Designing an antibody Fv against an Mrr domain protein

The target was a restriction endonuclease type IV Mrr domain-containing protein from Eubacteriales, possibly just one domain of it.

Target sequence: MYQFIRRLCTLYYLHMTMKRIDKLSGRAFERYLTIQFRHLGYRVKLTSYSHDYGADLVLRKWGKKTVVQAKRYERNVGIAAVQEVVGSIAYYKADNAMVVTNSNFTKSARNLAHRNEVELWGRKEIQKKFHIK

Starting Fv, with heavy and light chains each numbered sequentially: VH: DVQLQESGPSLVKPSQTLSLTCSVTGDSISNGFWSWIRKFPGNRLEYMGYVSGRGTTYYNPSLKSRISITRDTSKNQYYLDLNSVTTEDTATYYCANERGDYWGQGTLVTVSA VL: DIVLTQSPATLSVTPGNSVSLSCRASQSIRSVLHWYQQKSHESPRLLIKYADTRESGIPSRFRGRGRGTRFRLSINSVETEDFGMYFCQQSRRYPFTFGGGTKLEIK

The predicted pose of the binder on its target:
Amino acid sequence: MYQFIRRLCTLYYLHMTMKRIDKLSGRAFERYLTIQFRHLGYRVKLTSYSHDYGADLVLRKWGKKTVVQAKRYERNVGIAAVQEVVGSIAYYKADNAMVVTNSNFTKSARNLAHRNEVELWGRKEIQKKFHIK
Amino acid sequence: DVQLQESGPSLVKPSQTLSLTCSVTGDSISNGFWSWIRKFPGNRLEYMGYVSGRGTTYYNPSLKSRISITRDTSKNQYYLDLNSVTTEDTATYYCANERGDYWGQGTLVTVSA
Amino acid sequence: DIVLTQSPATLSVTPGNSVSLSCRASQSIRSVLHWYQQKSHESPRLLIKYADTRESGIPSRFRGRGRGTRFRLSINSVETEDFGMYFCQQSRRYPFTFGGGTKLEIK
């Protein structure tokens, strides 16, 4: 019974429309990403309210650790998000870093991400990766 | 506006413990990472370690068994204890947030008999 | 530990001329390299973060560039207030480390 209800909640999150995702709170967006990355085969740890400059999620797959900054924004994500996730690499001893948003990135954010090998998933990328309608 | 200020003794005898306080105003130390850095004669800077607002710590392995960094969130202060000092620990000691955009004024600590 | 090597150790310049300071890392630090200025009897002042992003209030004559292991700080048209020590610092891996510094002095 409990496990069945949990499975139904997971299916609800996996099938969210982009319109619904755009209305999530920042915390709900982090939970959404947790479910989506788990569906993609990652082990996911939600770091929550770390003022620790950081990462909102820590992903693990194939012995690699990825720190993720999650931004649910109405406007483009600026370089601050990229700086935060890069700054967290040392703390988490991460191999990789990402910023994931329902929105897009400024040119300065994309440039900094390229130089620091930070993977950026904007609106189009999450629609493709998570199969969102 | 965030301000950090070091306080403590300016002279410490060899083998004693060097103890410093960093007082923080304009932000709560309950959030973020709060570091100690020292500058030796000759302009060499050394990162000593941090305490987070949640009380987690990191210590430079070069200091590992001698260093302790603690905090008191009710006083909005964090502390450096460096045990068993020698004259080689003579330096100017700075408190700073880990991002490096706020530094204290620095305090010279001389270790001398 | 990641070693940062700064060169030159001392750089003499006439105000109005431009200079470039070098910082080299012993292993790749991506662009996680920051530049500080320290004048006599002052605390370090953050100038540039993440290799090329100026901190708020820093004049545009300060420019950083680099990635991987090679980094430079350029100062166009040096002003008298710019003389002092310059340090690079990495925060890619603990412990964070600083370069040995470049002293910028009047020629």
């Amino acid at each position: 019974m409990y496990q069945f209800i949990r499975r139904l909640c997971t299916l609800y999150y996996l099938h969210m429309t982009m319109k619904r995702i755009d209305k999530l709170s920042g915390r709900a967006f982090e939970r959404y990403l947790t479910i989506q990355f788990r569906h993609l085969g990652y082990r996911v740890k939600l770091t929550s309210y770390s003022h620790d400059y950081g990462a909102d999620l820590v992903l693990r797959k194939w012995g690699k650790k990825t720190v993720v900054q999650a931004k649910r924004y109405e406007r483009n994500v600026g370089i601050a998000a990229v700086q935060e996730v890069v700054g967290s690499i040392a703390y988490y001893k991460a191999d990789n870093a990402m910023v994931v948003t329902n929105s897009n990135f400024t040119k300065s954010a994309r440039n900094l991400a390229h130089r620091n090998e930070v993977e950026l998933w904007g609106r189009k990328e999450i629609q493709k990766k998570f199969h969102i309608k | 506006d965030v301000q950090l200020q070091e306080s403590g003794p300016s002279l410490v005898k060899p083998s004693q413990t060097l103890s410093l306080t960093c007082s923080v105003t304009g932000d709560s130390i309950s959030n973020g990472f709060w570091s100690w850095i020292r500058k030796f004669p000759g302009n060499r800077l050394e990162y000593m370690g941090y305490v987070s607002g949640r009380g987690t710590t990191y210590y430079n392995p070069s200091l590992k068994s001698r260093i302790s960094i603690t905090r008191d969130t009710s006083k909005n202060q964090y502390y450096l204890d460096l045990n068993s000092v020698t004259t080689e620990d003579t330096a100017t000691y700075y408190c700073a947030n880990e991002r490096g955009d706020y530094w204290g004024q620095g305090t010279l600590v001389t270790v001398s008999a | 530990d990641i070693v940062l090597t700064q060169s030159p150790a001392t750089l003499s310049v006439t105000p109005g001329n431009s200079v470039s300071l070098s910082c080299r890392a012993s292993q790749s630090i991506r662009s996680v390299l920051h530049w500080y200025q320290q004048k006599s009897h002052e605390s370090p002042r953050l100038l540039i973060k993440y290799a090329d992003t100026r901190e708020s209030g820093i004049p545009s004559r300060f420019r950083g560039r680099g990635r991987g292991t090679r980094f430079r700080l350029s100062i166009n048209s040096v002003e008298t207030e710019d003389f002092g020590m310059y340090f690079c610092q990495q925060s890619r891996r603990y412990p964070f480390t600083f370069g040995g510094g470049t002293k910028l002095e009047i020629k």

Every structure and binding outcome here was predicted by computer, and none was measured experimentally.

Round 1. Light Val32→Phe enlarged a CDR-L1 residue that rested against target Val86. Predicted binding was far weaker than for the starting design, which remained the incumbent. The variant could not be placed reliably on the target, perhaps because a ring needs more room than valine.

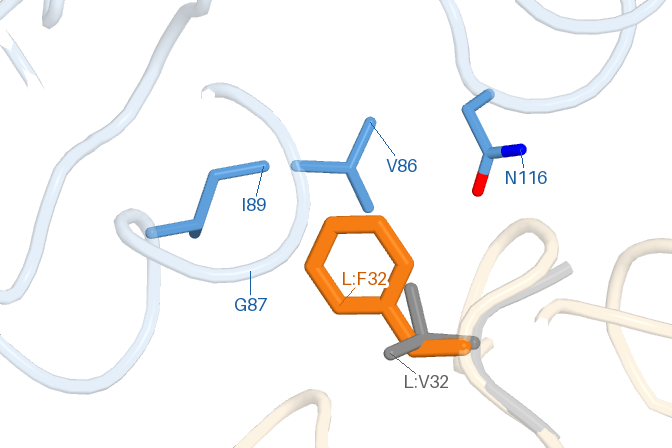
Light Val32→Phe overlaid on the incumbent's pose near target Val86 and Ile89, with the old side chain gray, the new orange and target residues blue. Throughout, dashed lines are the polar contacts of just the one model drawn; the text goes by what most predictions agree on, which may be fewer bonds.

Round 2. Light Arg30→Asp and Ser31→Thr came together in CDR-L1. The arginine had formed a salt bridge with target Glu117 and hydrogen bonds to the backbone of target Asp95 and Asn116, while the serine's backbone bonded to that same asparagine. The pair was expected to hurt badly and was dropped. No dependable pose emerged. Aspartate would plausibly repel the glutamate, though neither mutation was tested alone.

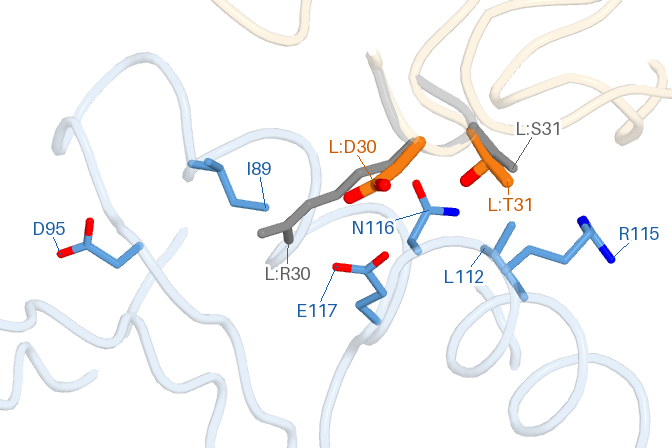
Light Arg30→Asp and Ser31→Thr overlaid on the incumbent's pose near target Asp95, Asn116 and Glu117.

Round 3. In CDR-H3, heavy Arg99→Phe replaced a side chain lying against target Tyr53. The variant was far inferior by the score and was discarded. Its placement was uncertain, but a rigid ring may be a poor substitute for a flexible, positive side chain near target Asp52 and Glu84.

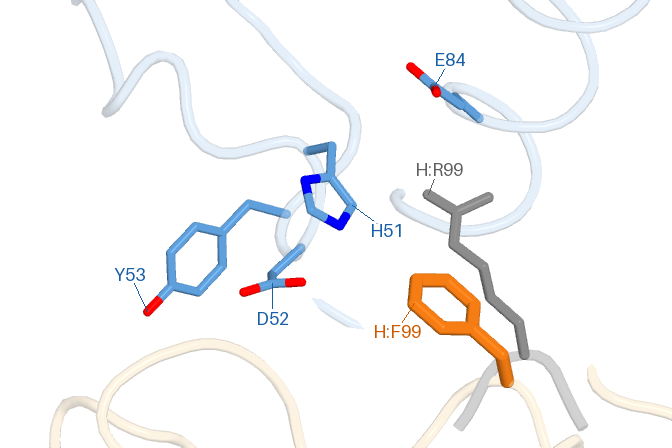
Heavy Arg99→Phe with target Asp52, Tyr53 and Glu84.

Round 4. Light Tyr50→Asn, in CDR-L2, removed a ring that covered target Gln83 and Val86 and hydrogen-bonded to the glutamine's backbone. Predicted binding became much weaker, so the tyrosine stayed. The model found no convincing arrangement. Asparagine can also hydrogen-bond, but it probably lacked the reach and surface to cover this helix.

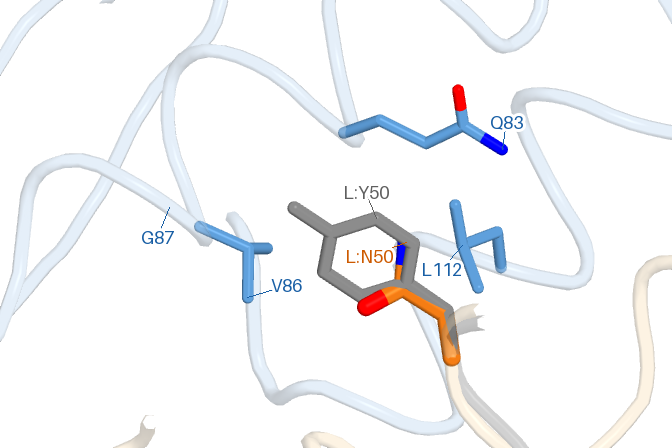
Light Tyr50→Asn overlaid on the incumbent's pose near target Gln83 and Val86.

Round 5. Light Thr53→Leu changed a CDR-L2 residue that only grazed target Ile79 and Gln83, and light Tyr94→Leu changed a CDR-L3 residue touching target Ala90 and Tyr91. Predicted binding was stronger, and this became the incumbent. Light Leu53 packed against target Ile79 and Leu112, while light Leu94 kept only the alanine contact. Light Tyr50 also reached target Leu112, and heavy Ser52 bonded to target Asp52, although light Arg30 lost its bond to target Asp95. Better burial of a hydrophobic patch is a likely explanation, but the two leucines' contributions could not be separated.

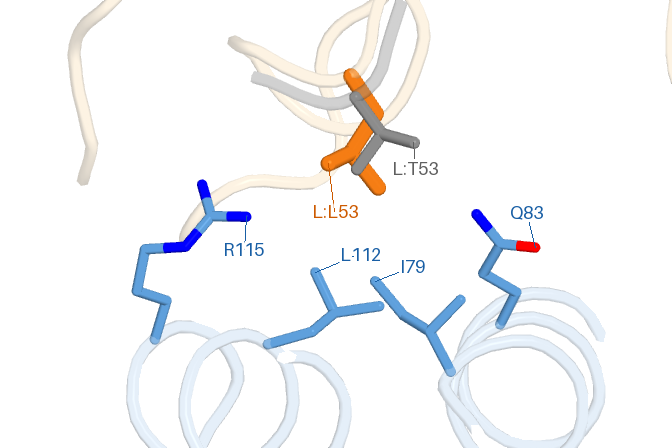
Light Thr53→Leu with target Ile79, Gln83 and Leu112.

Round 6. Heavy Phe33→Asp altered a CDR-H1 ring touching target Asp52, Tyr53 and Tyr91, and heavy Gly53→Tyr altered a CDR-H2 residue that brushed the same aspartate. By the score the pair was far inferior, and it was set aside. With no trustworthy pose, the cause was unclear. The new acid may have repelled target Asp52, or the tyrosine may have crowded its loop.

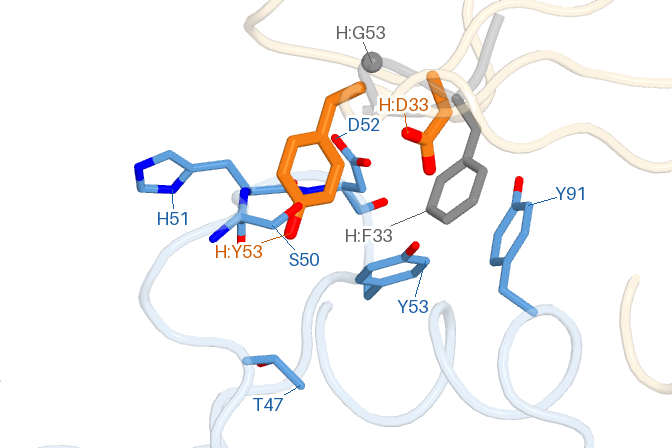
Heavy Phe33→Asp and Gly53→Tyr overlaid on the incumbent's pose near target Asp52, Tyr53 and Tyr91.

Round 7. CDR-H2 received heavy Tyr50→Phe and Ser52→His. The tyrosine had leaned on target Tyr91, and the serine had hydrogen-bonded to target Asp52. These mutations were expected to hurt greatly and were not kept. Yet both new residues preserved those contacts. Heavy Arg54 lost touch with target Ser50, while heavy Arg99 gained a salt bridge to target Glu84. The contacts did not explain so large a drop.

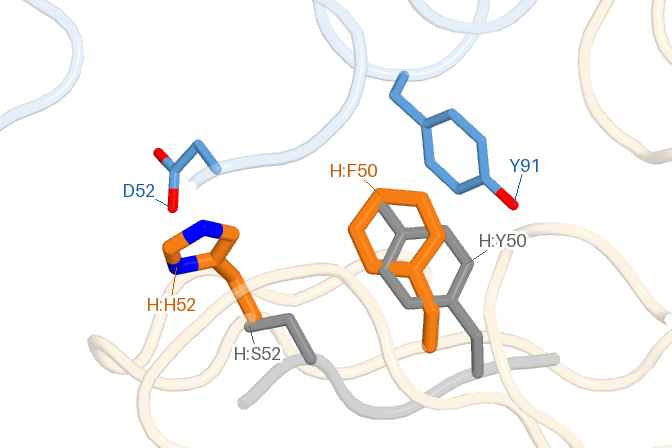
Heavy Tyr50→Phe and Ser52→His with target Asp52 and Tyr91.

Round 8. Light Leu94→Asn and Phe96→Gln put amides in CDR-L3, where both old residues touched target Ala90 and the phenylalanine also met target Tyr91. The incumbent held, as predicted binding was far weaker. The complex could not be modelled with confidence. Polar groups are costly to bury without hydrogen-bond partners, so together they probably suited this nonpolar surface poorly.

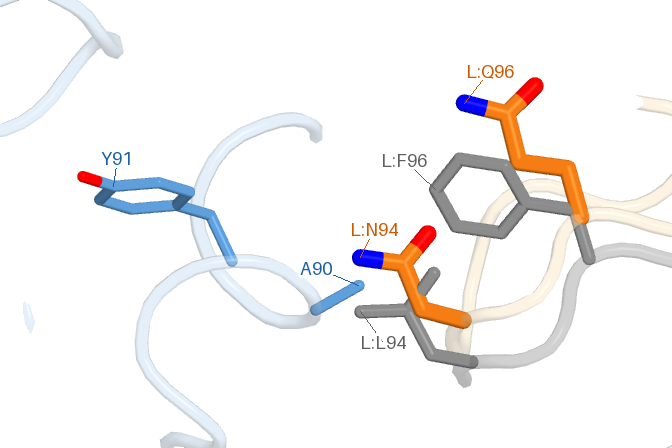
Light Leu94→Asn and Phe96→Gln with target Ala90 and Tyr91.

Round 9. Heavy Phe33→Thr was combined with light Tyr50→His and Leu94→Lys. The phenylalanine had touched target Asp52, Tyr53 and Tyr91, the tyrosine target Gln83, Val86, Leu112 and Arg115, and the leucine target Ala90. This combination was much inferior by the score and went no further. It gave no reliable pose. Each mutation made a packing residue more polar, but blame could not be assigned to any one.

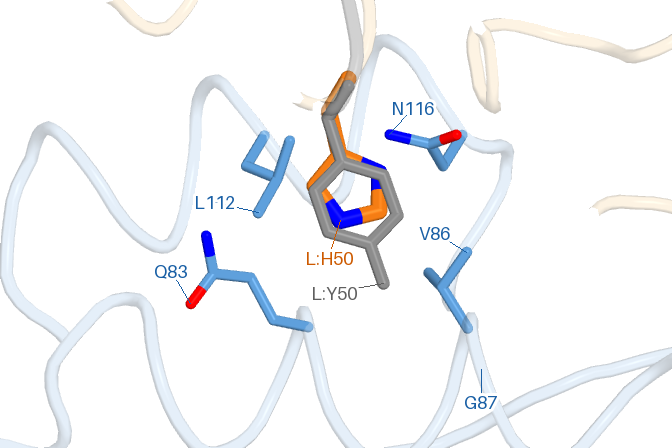
Light Tyr50→His overlaid on the incumbent's pose near target Gln83, Val86 and Leu112.

Round 10. Heavy Phe33→Val shrank the side chain facing target Asp52, Tyr53 and Tyr91. The mutation was expected to help and was carried forward. Valine gave up the aspartate but retained both tyrosines. Heavy Tyr50 now packed against and hydrogen-bonded to target Tyr53, and light Ser31 added a bond to target Asn116. A smaller residue that was still hydrophobic may have let the neighboring heavy tyrosine settle closer.

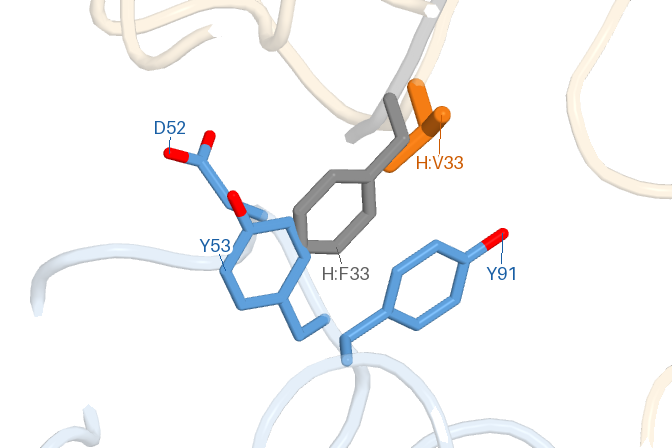
Heavy Phe33→Val with target Asp52, Tyr53 and Tyr91.

Round 11. Heavy Asn31→Ser accompanied light Ser31→Ala and Arg92→Tyr. The CDR-H1 asparagine had no consistent contact, the light serine bonded to target Arg115 and Asn116, and the CDR-L3 arginine now only skimmed target Ile89, Ala90 and Asp95. Stronger predicted binding made this the new incumbent. Light Tyr92 packed on target Ile89, and heavy Ser31 grazed target Asp52. Light Ala31 lost the side-chain hydrogen bonds but still touched target Arg115 and kept its backbone bond to target Asn116. Light Arg30 regained its bond to target Asp95. The ring's nonpolar packing may have helped, though no mutation was isolated.

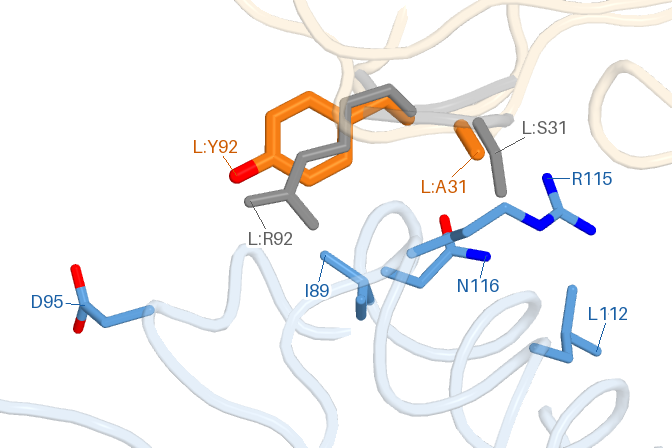
Light Ser31→Ala and Arg92→Tyr with target Ile89, Arg115 and Asn116.

Round 12. Light Val32→Lys and Leu94→Val changed the residue against target Val86 and the one now against target Ala90 and Tyr91. Predicted binding was far weaker, and both were rejected. No pose was well supported. As with phenylalanine in round 1, lysine may have been too big for the space, and it also brought a charge. The shorter residue at light 94 could have contributed too.

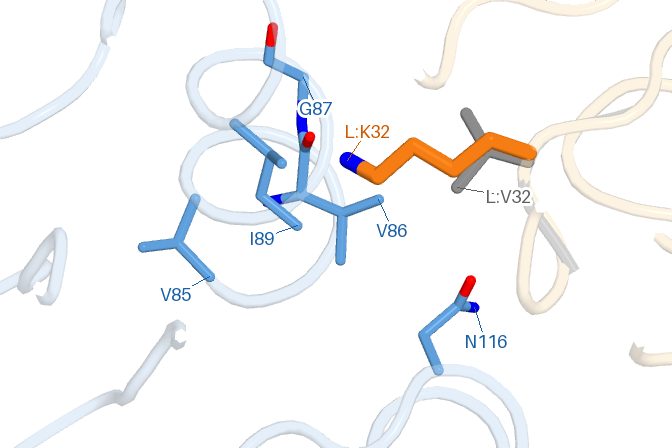
Light Val32→Lys overlaid on the incumbent's pose near target Val86 and Ile89.

Round 13. Heavy Tyr50→Trp enlarged the ring that touched target Tyr53 and Tyr91 and hydrogen-bonded to the former. It proved inferior by the score, leaving the incumbent in place. Tryptophan kept those interactions, and heavy Thr56 and Glu98 gained bonds to target Tyr53 and Tyr91, respectively. However, heavy Val33 and light Leu94 lost target Tyr91, and heavy Arg54 lost target Ser50. The larger ring seemed to disturb its neighbors' packing, which new hydrogen bonds did not offset.

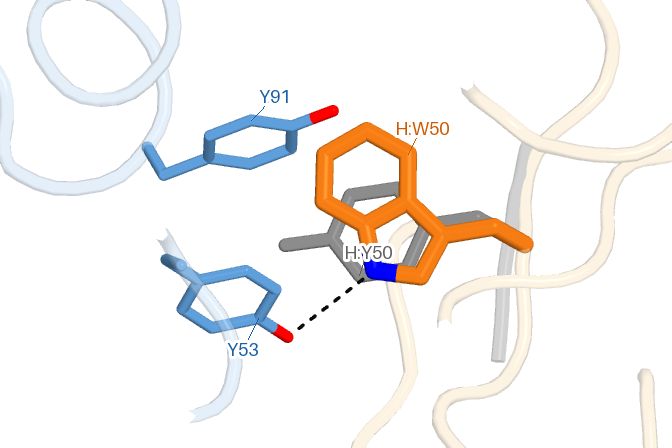
Heavy Tyr50→Trp with target Tyr53 and Tyr91.

Round 14. Heavy Tyr50→Phe and Arg54→Lys were joined by light Tyr50→Asp. The heavy tyrosine had engaged target Tyr53 and Tyr91, the CDR-H2 arginine target Tyr49, Ser50 and Asp52, and the light tyrosine target Gln83, Val86, Leu112 and Arg115. The set was expected to hurt severely and was abandoned. The pose was unresolved. Round 4 suggested that losing the light ring could suffice, but the heavy mutations may have added to the cost.

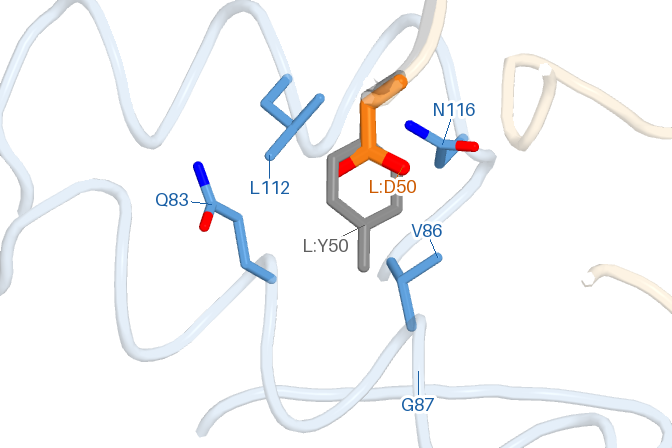
Light Tyr50→Asp overlaid on the incumbent's pose near target Gln83, Val86 and Leu112.

Round 15. Light Leu94→Lys, this time alone, replaced the leucine against target Ala90 and Tyr91. Predicted binding was weaker, so leucine remained. Lysine reached only the alanine, while heavy Glu98 gained packing and a hydrogen bond with target Tyr91. A charged side chain probably covered this nonpolar spot less well.

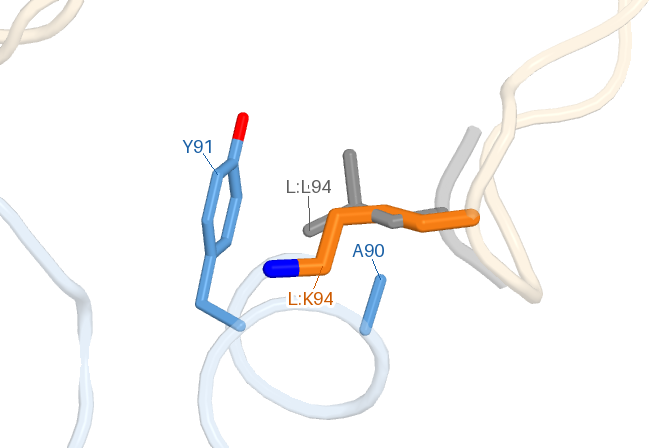
Light Leu94→Lys with target Ala90 and Tyr91.

The best design was that of round 11, with a confidently modelled interface and far stronger predicted binding than the start. It carried heavy Asn31→Ser and Phe33→Val, plus light Ser31→Ala, Thr53→Leu, Arg92→Tyr and Tyr94→Leu.

Final Fv: VH: DVQLQESGPSLVKPSQTLSLTCSVTGDSISSGVWSWIRKFPGNRLEYMGYVSGRGTTYYNPSLKSRISITRDTSKNQYYLDLNSVTTEDTATYYCANERGDYWGQGTLVTVSA VL: DIVLTQSPATLSVTPGNSVSLSCRASQSIRAVLHWYQQKSHESPRLLIKYADLRESGIPSRFRGRGRGTRFRLSINSVETEDFGMYFCQQSYRLPFTFGGGTKLEIK

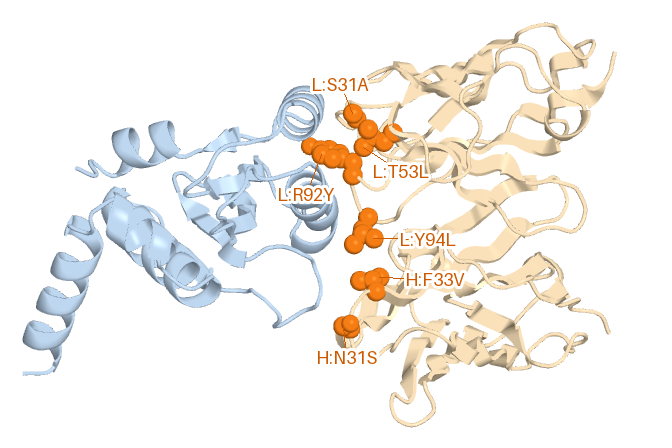
The final complex, with the target pale blue, the Fv pale orange and side chains that differ from the start as orange spheres.

The predictions favored well-fitted nonpolar packing along the target's helices. That meant a compact valine at light 32 against target Val86, with tyrosine at light 50 covering target Gln83, Val86 and Leu112. Light Leu53 on target Ile79 and Leu112, light Tyr92 on target Ile89, and light Leu94 and Phe96 on target Ala90 and Tyr91 extended this surface, although their individual benefits were less certain. Around target Tyr53 and Tyr91, the favored pairing was a small hydrophobic residue at heavy 33 and tyrosine at heavy 50.

Charged residues completed the modelled interface: light Arg30 paired with target Glu117, light Asp52 paired with target Arg115, and light Arg93 and heavy Arg54 bonded to target loop backbones. Arginine was also preferred to phenylalanine at heavy 99. The predictions argued against extra bulk at light 32 or heavy 50, smaller polar residues at light 50, and lysine at light 94. With less certainty, since these came in combinations, they also disfavored acids at light 30 or heavy 33 and amides at light 94 and 96.